User: Here is the target, an antibiotic biosynthesis monooxygenase from Halobacteria: MVYSLQRAVVGDYEEWKTIVEELADRRAESGSQGGQLFKSPANPNEIVVLFEWESEEKAREFMEEVIPAKQWDRARIHSYEIHFLEHVEDLDA

And the starting design, a 71-residue minibinder: SLKEILRKMSDDEVFEAGKAALREALAEGKDMDSAASGVLYIFSMHDYLYNGEATSISNRMNRQAVAEVAQ

Structure prediction before any mutation:
Amino acid sequence: MVYSLQRAVVGDYEEWKTIVEELADRRAESGSQGGQLFKSPANPNEIVVLFEWESEEKAREFMEEVIPAKQWDRARIHSYEIHFLEHVEDLDA
Amino acid sequence: SLKEILRKMSDDEVFEAGKAALREALAEGKDMDSAASGVLYIFSMHDYLYNGEATSISNRMNRQAVAEVAQ
């Protein structure tokens, strides 16, 4: 089990969201277990997405082979990071 | 493929290629925001292929490329 954390500043949030939704079936085929979308209330074009994956290898294959370059133009992405994480433990508070 | 090409490029080479791509996109009529977004993909993929993650390195490279081309 691995997580991908994507942090981005997007110029066109609605287009970015459409792209994410367009890729949902392809993510699921690559072993995505679903995810959570967060948005900065102070800076609404700043987003964080956390996806859970069955395997790091399949998550990396999705990142490398499925995400098309031209859809980045549509979203007007100003900043982008992706990190792969392992869950360690739940914290009580 | 783009990934095969990027794997063979140094940071300096990808930076110059990114600036060239940025200038070409602007010449085709894209605004700077859209052009920079497309080039950020190149920088982010290069960062990922070398480091296993896309980090602030590609973002800084993109900001610098935009600044130099806008001069």

How does it sit?

Model: All structures and binding effects here are computed, not measured. The binder's third helix lies across the target, with L40, Y41 and S44 against target W72, and Y48 against target E64. Binder D31 and D33 form salt bridges with target R76, and binder K3 with E64. Binder E53, A54 and N59 hydrogen-bond along the target strand spanning H78 to F84.

User: How would you classify S37D+L40F+Y41N+N59T: enhancing, neutral or detrimental?

Model: Strongly detrimental, by prediction. The variant finds no reliable placement. The original residues touched the target's W72 and R76-to-Y80 stretch, with S37 and N59 hydrogen-bonding to its backbone. Any of these substitutions could be responsible.

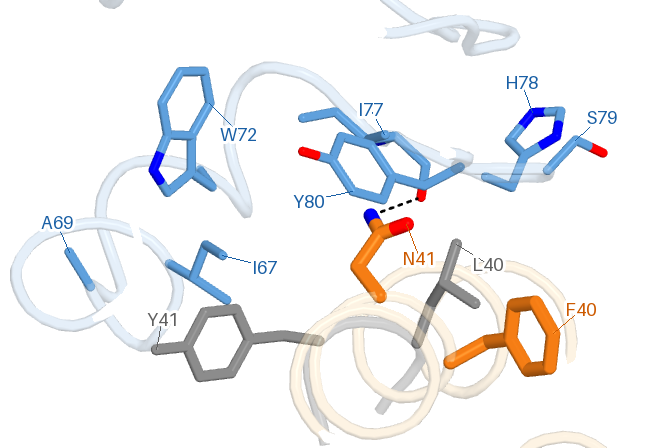
Binder Y41N and L40F near target W72 and I77 to Y80, with old side chains gray, new ones orange and target residues blue. These views use one predicted model apiece and draw its polar contacts as dashes; a bond that most other predictions lack is treated as absent in the text.

User: Would you call S44E+A54V a stronger or weaker binder?

Model: Weaker, as modelled. On the third helix, E44 trades target W72 for I67 and Y80, while loop residue V54 keeps its backbone bond to target I82 and adds contact with E81. Binder S37 loses its bond to I77. A charge beside greasy side chains may be costly, but neither substitution is isolated.

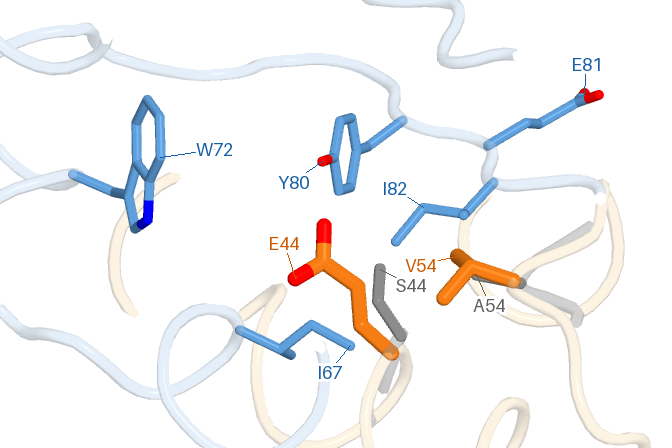
A54V and S44E with target I67, W72, Y80 and I82.

User: Pick the word for Y41I+I42L: stronger or weaker?

Model: Stronger, the predictions say, and this becomes the working design. I41 leaves target A69 and W72 for P68, while position 42 stays off the target. Binder L40 and S44 also leave W72, as M45 reaches P68 and Y48 reaches I67. The helix seems to settle onto this nonpolar patch, though the credit belongs to the pair.

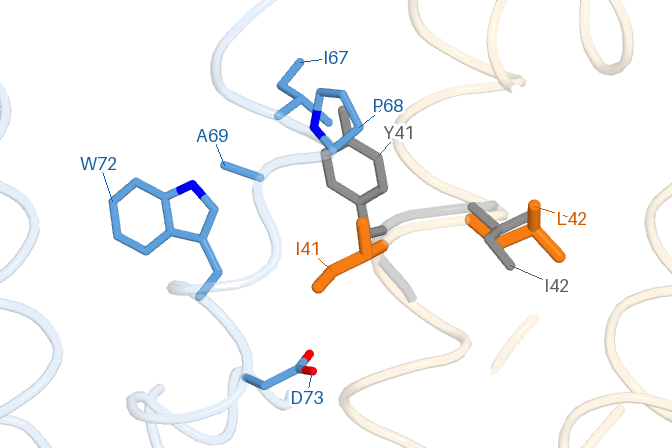
Y41I and I42L with target I67, P68, A69 and W72.

User: If we swap in S44Q, does the binder hold on any differently?

Model: Yes, it is predicted to lose much of its hold. Serine only grazed target I67 and Y80, whereas glutamine presses against Y80. As with glutamate, a longer polar side chain may crowd a space suited to a small one.

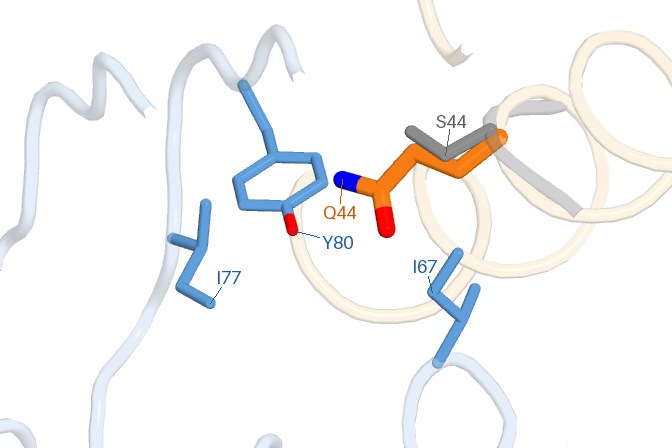
S44Q with target I67, I77 and Y80.

User: Hypothetically, would R7K+D33L+Y48I+N59K make binding worse or better?

Model: Far worse, computationally, with no trustworthy docking. Binder R7 and D33 had salt bridges to target E64 and R76, and N59 bonded to S79 and Y80. Binder Y48 lay among target M63, E64, I67, I82 and F84, bonding to R60's backbone. Isoleucine probably cannot replace that ring, but the blame is unresolved.

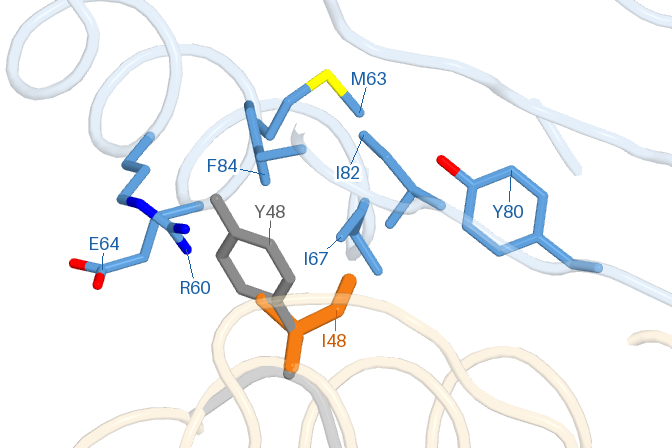
Y48I, laid onto the earlier design's pose, with target R60, M63, I67, I82 and F84.

User: Could F43I+D47E boost affinity, or reduce it?

Model: It likely reduces it sharply, by prediction. Neither third-helix position holds a target contact before or after. Elsewhere, binder K30 gains a salt bridge to target D73, but R7 loses its bridge to E64, and Y48 loses R60 and M63. The effect appears indirect.

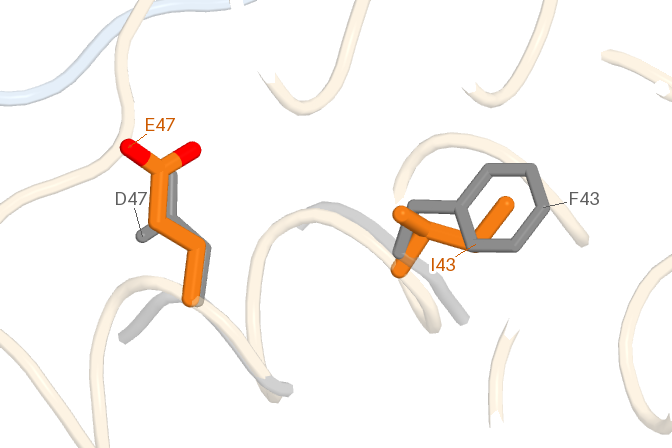
F43I and D47E, with no target residue close enough to draw.

User: Is S37A+Y48E+E53D+S58T enhancing, neutral or detrimental?

Model: Very detrimental in the models, which cannot place it with confidence. Binder S37 touched target R76 and I77, E53 bonded to H83 and F84, and S58 skimmed Y80. Y48E would put a charge into a largely hydrophobic site beside target E64, a plausible but unisolated cause.

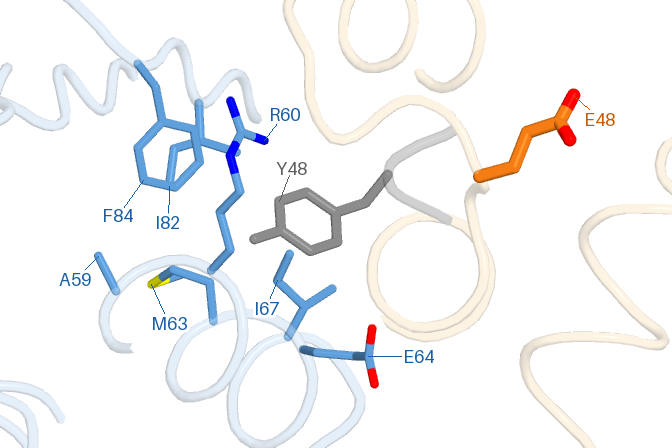
Y48E, laid onto the earlier design's pose, with target M63, E64, I67 and F84.

User: Would D33T+M45K+E53D+A54I give a stronger or weaker binder?

Model: A much weaker one is expected. T33 gives up the salt bridge to target R76 and the hydrogen bond to H78. K45 keeps P68 but loses methionine's contacts with E64 and I67. In the loop, D53 and I54 preserve their strand bonds. The lost charge pair is one suspect.

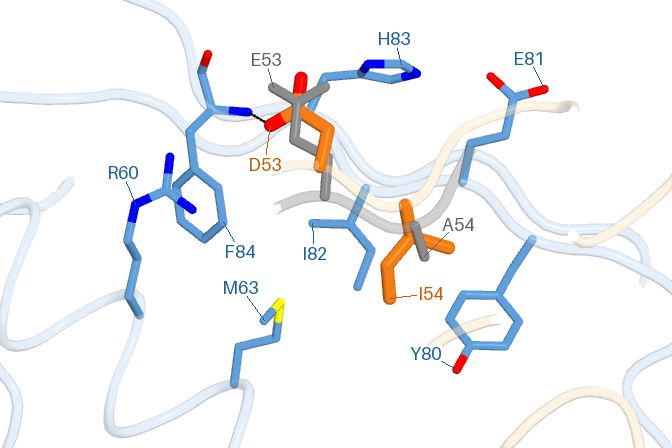
A54I and E53D with target Y80 to F84.

User: Which word fits I57R: stronger or weaker?

Model: Neither; predicted binding is about equal. This fourth-helix position stays clear of the target with either side chain, and the working design keeps isoleucine.

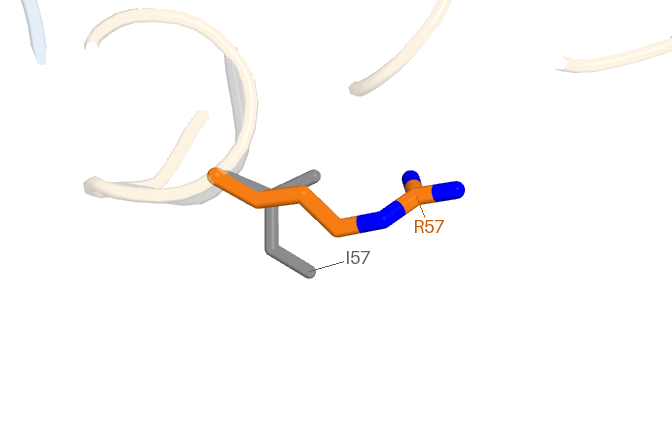
I57R, with no target residue near enough to show.

User: With A21Y+D33E+Y48F+S56G swapped in, does the hold change?

Model: Yes, the modelled hold weakens. E33 retains its links to target R76 and H78, position 21 is away from the interface, and 56 only brushes E81. F48 fills tyrosine's site but lacks the hydroxyl to bond with target R60's backbone, which may account for the decline.

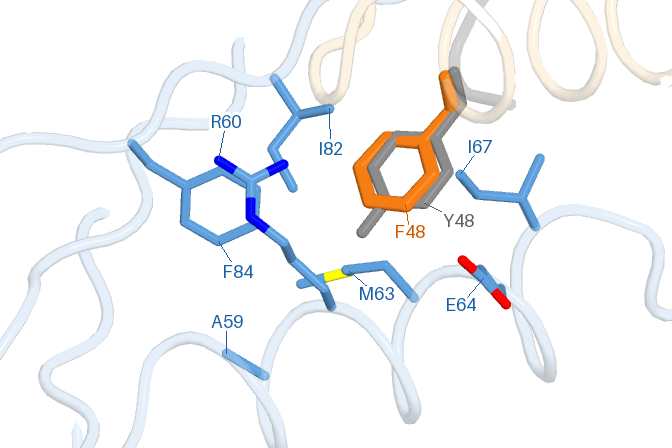
Y48F with target R60, M63, E64, I67, I82 and F84.

User: Would A54S make the binder worse or better?

Model: Much worse, as computed. Serine keeps the contact with target Y80 and the backbone bond to I82, yet binder R7 loses E64, M45 loses P68, and Y48 loses its R60 bond. A hydroxyl in this snug spot may shift the whole binder.

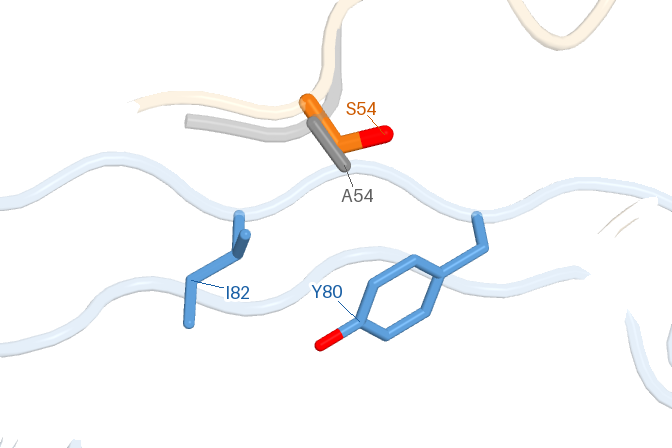
A54S with target Y80 and I82.

User: Could D47E alone boost affinity, or reduce it?

Model: It likely boosts it, by prediction, and it joins the working design. The contacts don't explain why: position 47 remains off the target, and binder E53 loses its bond to F84. Glutamate generally suits helices better than aspartate, which might help. This also implicates F43I, alone or in combination, in the earlier round.

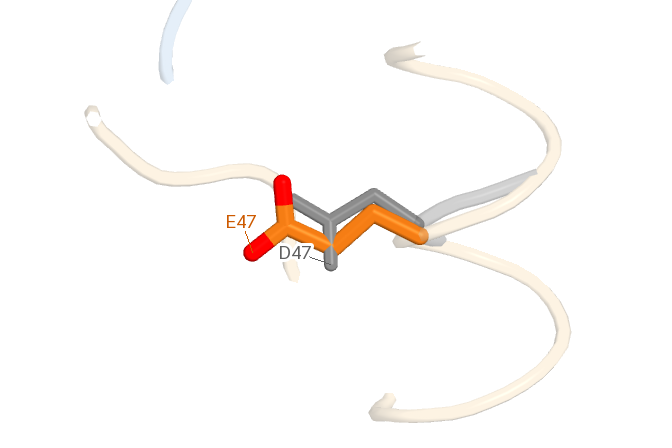
D47E, with no target residue within drawing range.

User: How would you classify L2T+S34D+S37M+E53T?

Model: Predicted to be severely detrimental. D34 turns a hydrogen bond with target R76 into a salt bridge, but binder D31 and D33 lose theirs, and K3 loses its bridge to E64. M37 forfeits serine's bond to target I77, T53 still bonds to H83, and T2 slips away from P68. Rearranging the group around R76 may cost more than it adds.

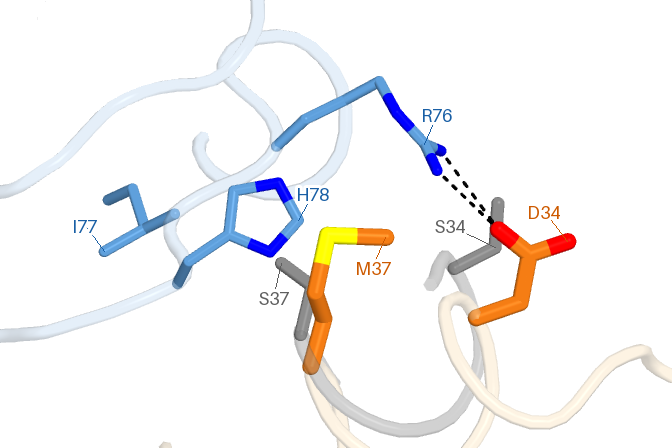
S37M and S34D with target R76, I77 and H78.

User: Would you call M45Q+I57R stronger or weaker?

Model: Far weaker, in the predictions. Q45 touches target P68 but no longer E64 or I67, R57 stays off the target, and binder S34 loses its bond to R76. Since I57R was neutral on an earlier working design, losing methionine's nonpolar contact may matter in this setting.

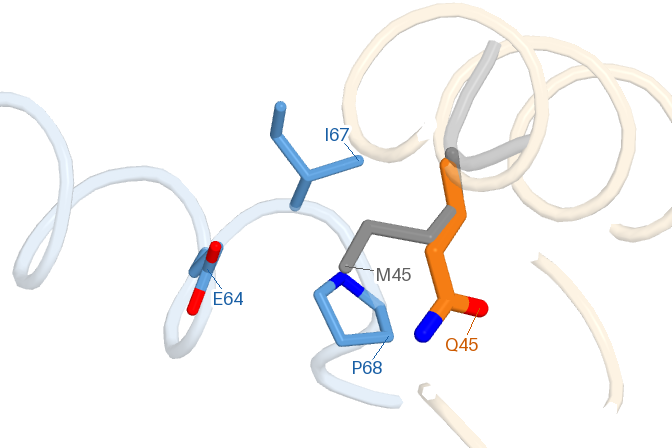
M45Q with target E64, I67 and P68.

User: Pick the word for M45P+E53M+S56G+N59Q: stronger or weaker?

Model: Much weaker, as modelled, with no dependable bound arrangement. Binder M45 covered target E64, I67 and P68, while E53 and N59 bonded to the strand and S56 grazed it. Proline may kink the third helix, and methionine cannot replace glutamate's bond to H83, but these effects aren't separated.

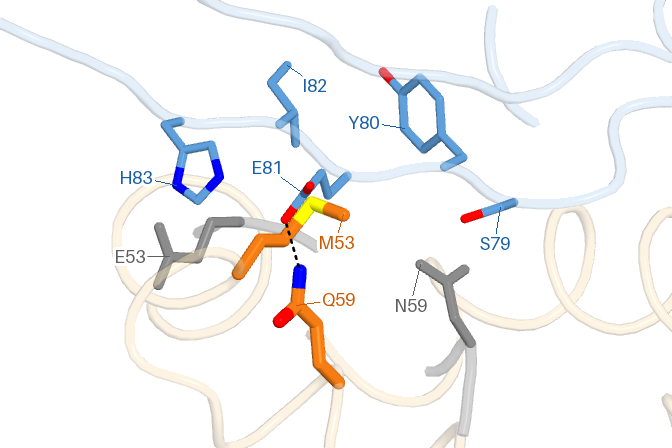
E53M and N59Q with target S79 to H83.

User: If we swap in V14L+M45Q+Y50L+I57R, does the binder hold on any differently?

Model: Yes, it is predicted to hold on better, and all four enter the working design. Q45 again keeps only target P68, binder E53 no longer rests against H83, and positions 14, 50 and 57 stay off the target. Because M45Q+I57R fared badly by itself, V14L, Y50L or both make the difference. The contacts don't show how; changed packing within the binder is one possibility.

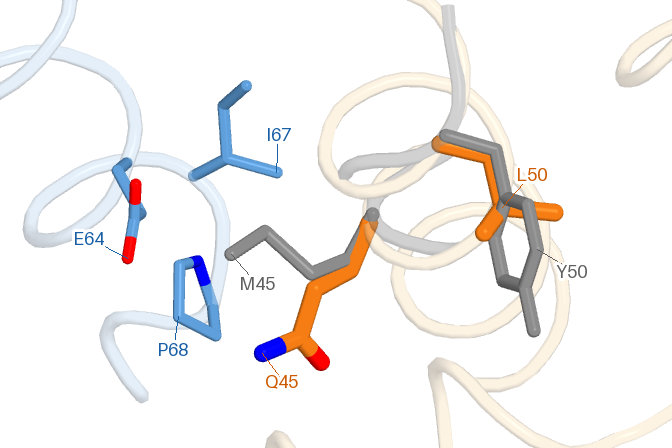
M45Q and Y50L with target E64, I67 and P68.

User: Hypothetically, would L49F make binding worse or better?

Model: Worse, by prediction, so leucine stays. Both side chains lean on target E64 from the third helix, but with phenylalanine, binder K3 loses a salt bridge to target E65. The larger ring may nudge the first helix aside.

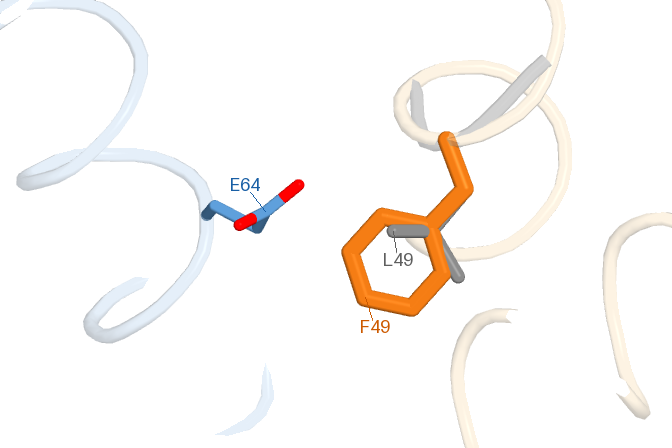
L49F with target E64.

User: Which design is best overall?

Model: The one carrying V14L+Y41I+I42L+M45Q+D47E+Y50L+I57R, with a confidently modelled interface and far better predicted binding than the start: SLKEILRKMSDDELFEAGKAALREALAEGKDMDSAASGVLILFSQHEYLLNGEATSRSNRMNRQAVAEVAQ

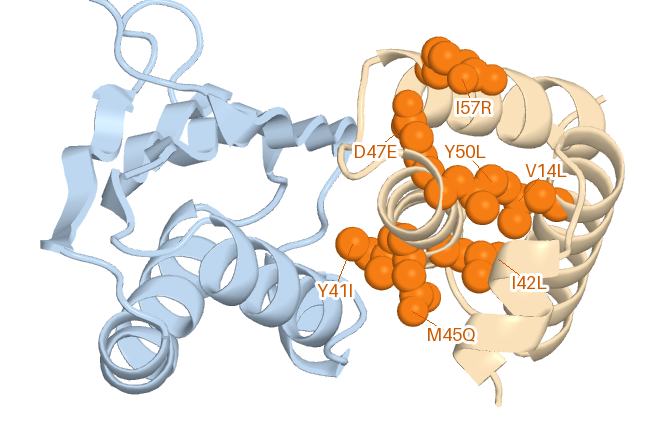
The whole final complex, with the target pale blue, the binder pale orange and side chains that differ from the start as orange spheres.

User: What does this target want from a binder?

Model: The predictions favor a tyrosine at binder position 48, its ring among target M63, I67, I82 and F84 and its hydroxyl available to R60's backbone. Nearby, they favor isoleucine at 41 against target P68, leucine at 40 against I77 to S79, and leucine at 49 against E64.

Polar contacts surround that core. Acidic binder residues 31 and 33 pair with target R76, serines 34 and 37 bond to the same loop, and lysine 3 meets E64 and E65. Along the target's strand, binder E53, N59 and the backbone of A54 supply hydrogen bonds. Many of these positions changed only in groups, so their individual weight is uncertain.

The predictions favor keeping serine at 44 and alanine at 54, and avoiding long polar side chains at 44, serine at 54 and phenylalanine at 49. Variants that replace Y48 or D33 all fare worse, though always alongside other substitutions. Positions off the interface matter too: glutamate is favored at 47, and glutamine at 45 succeeds only when V14L and Y50L accompany it.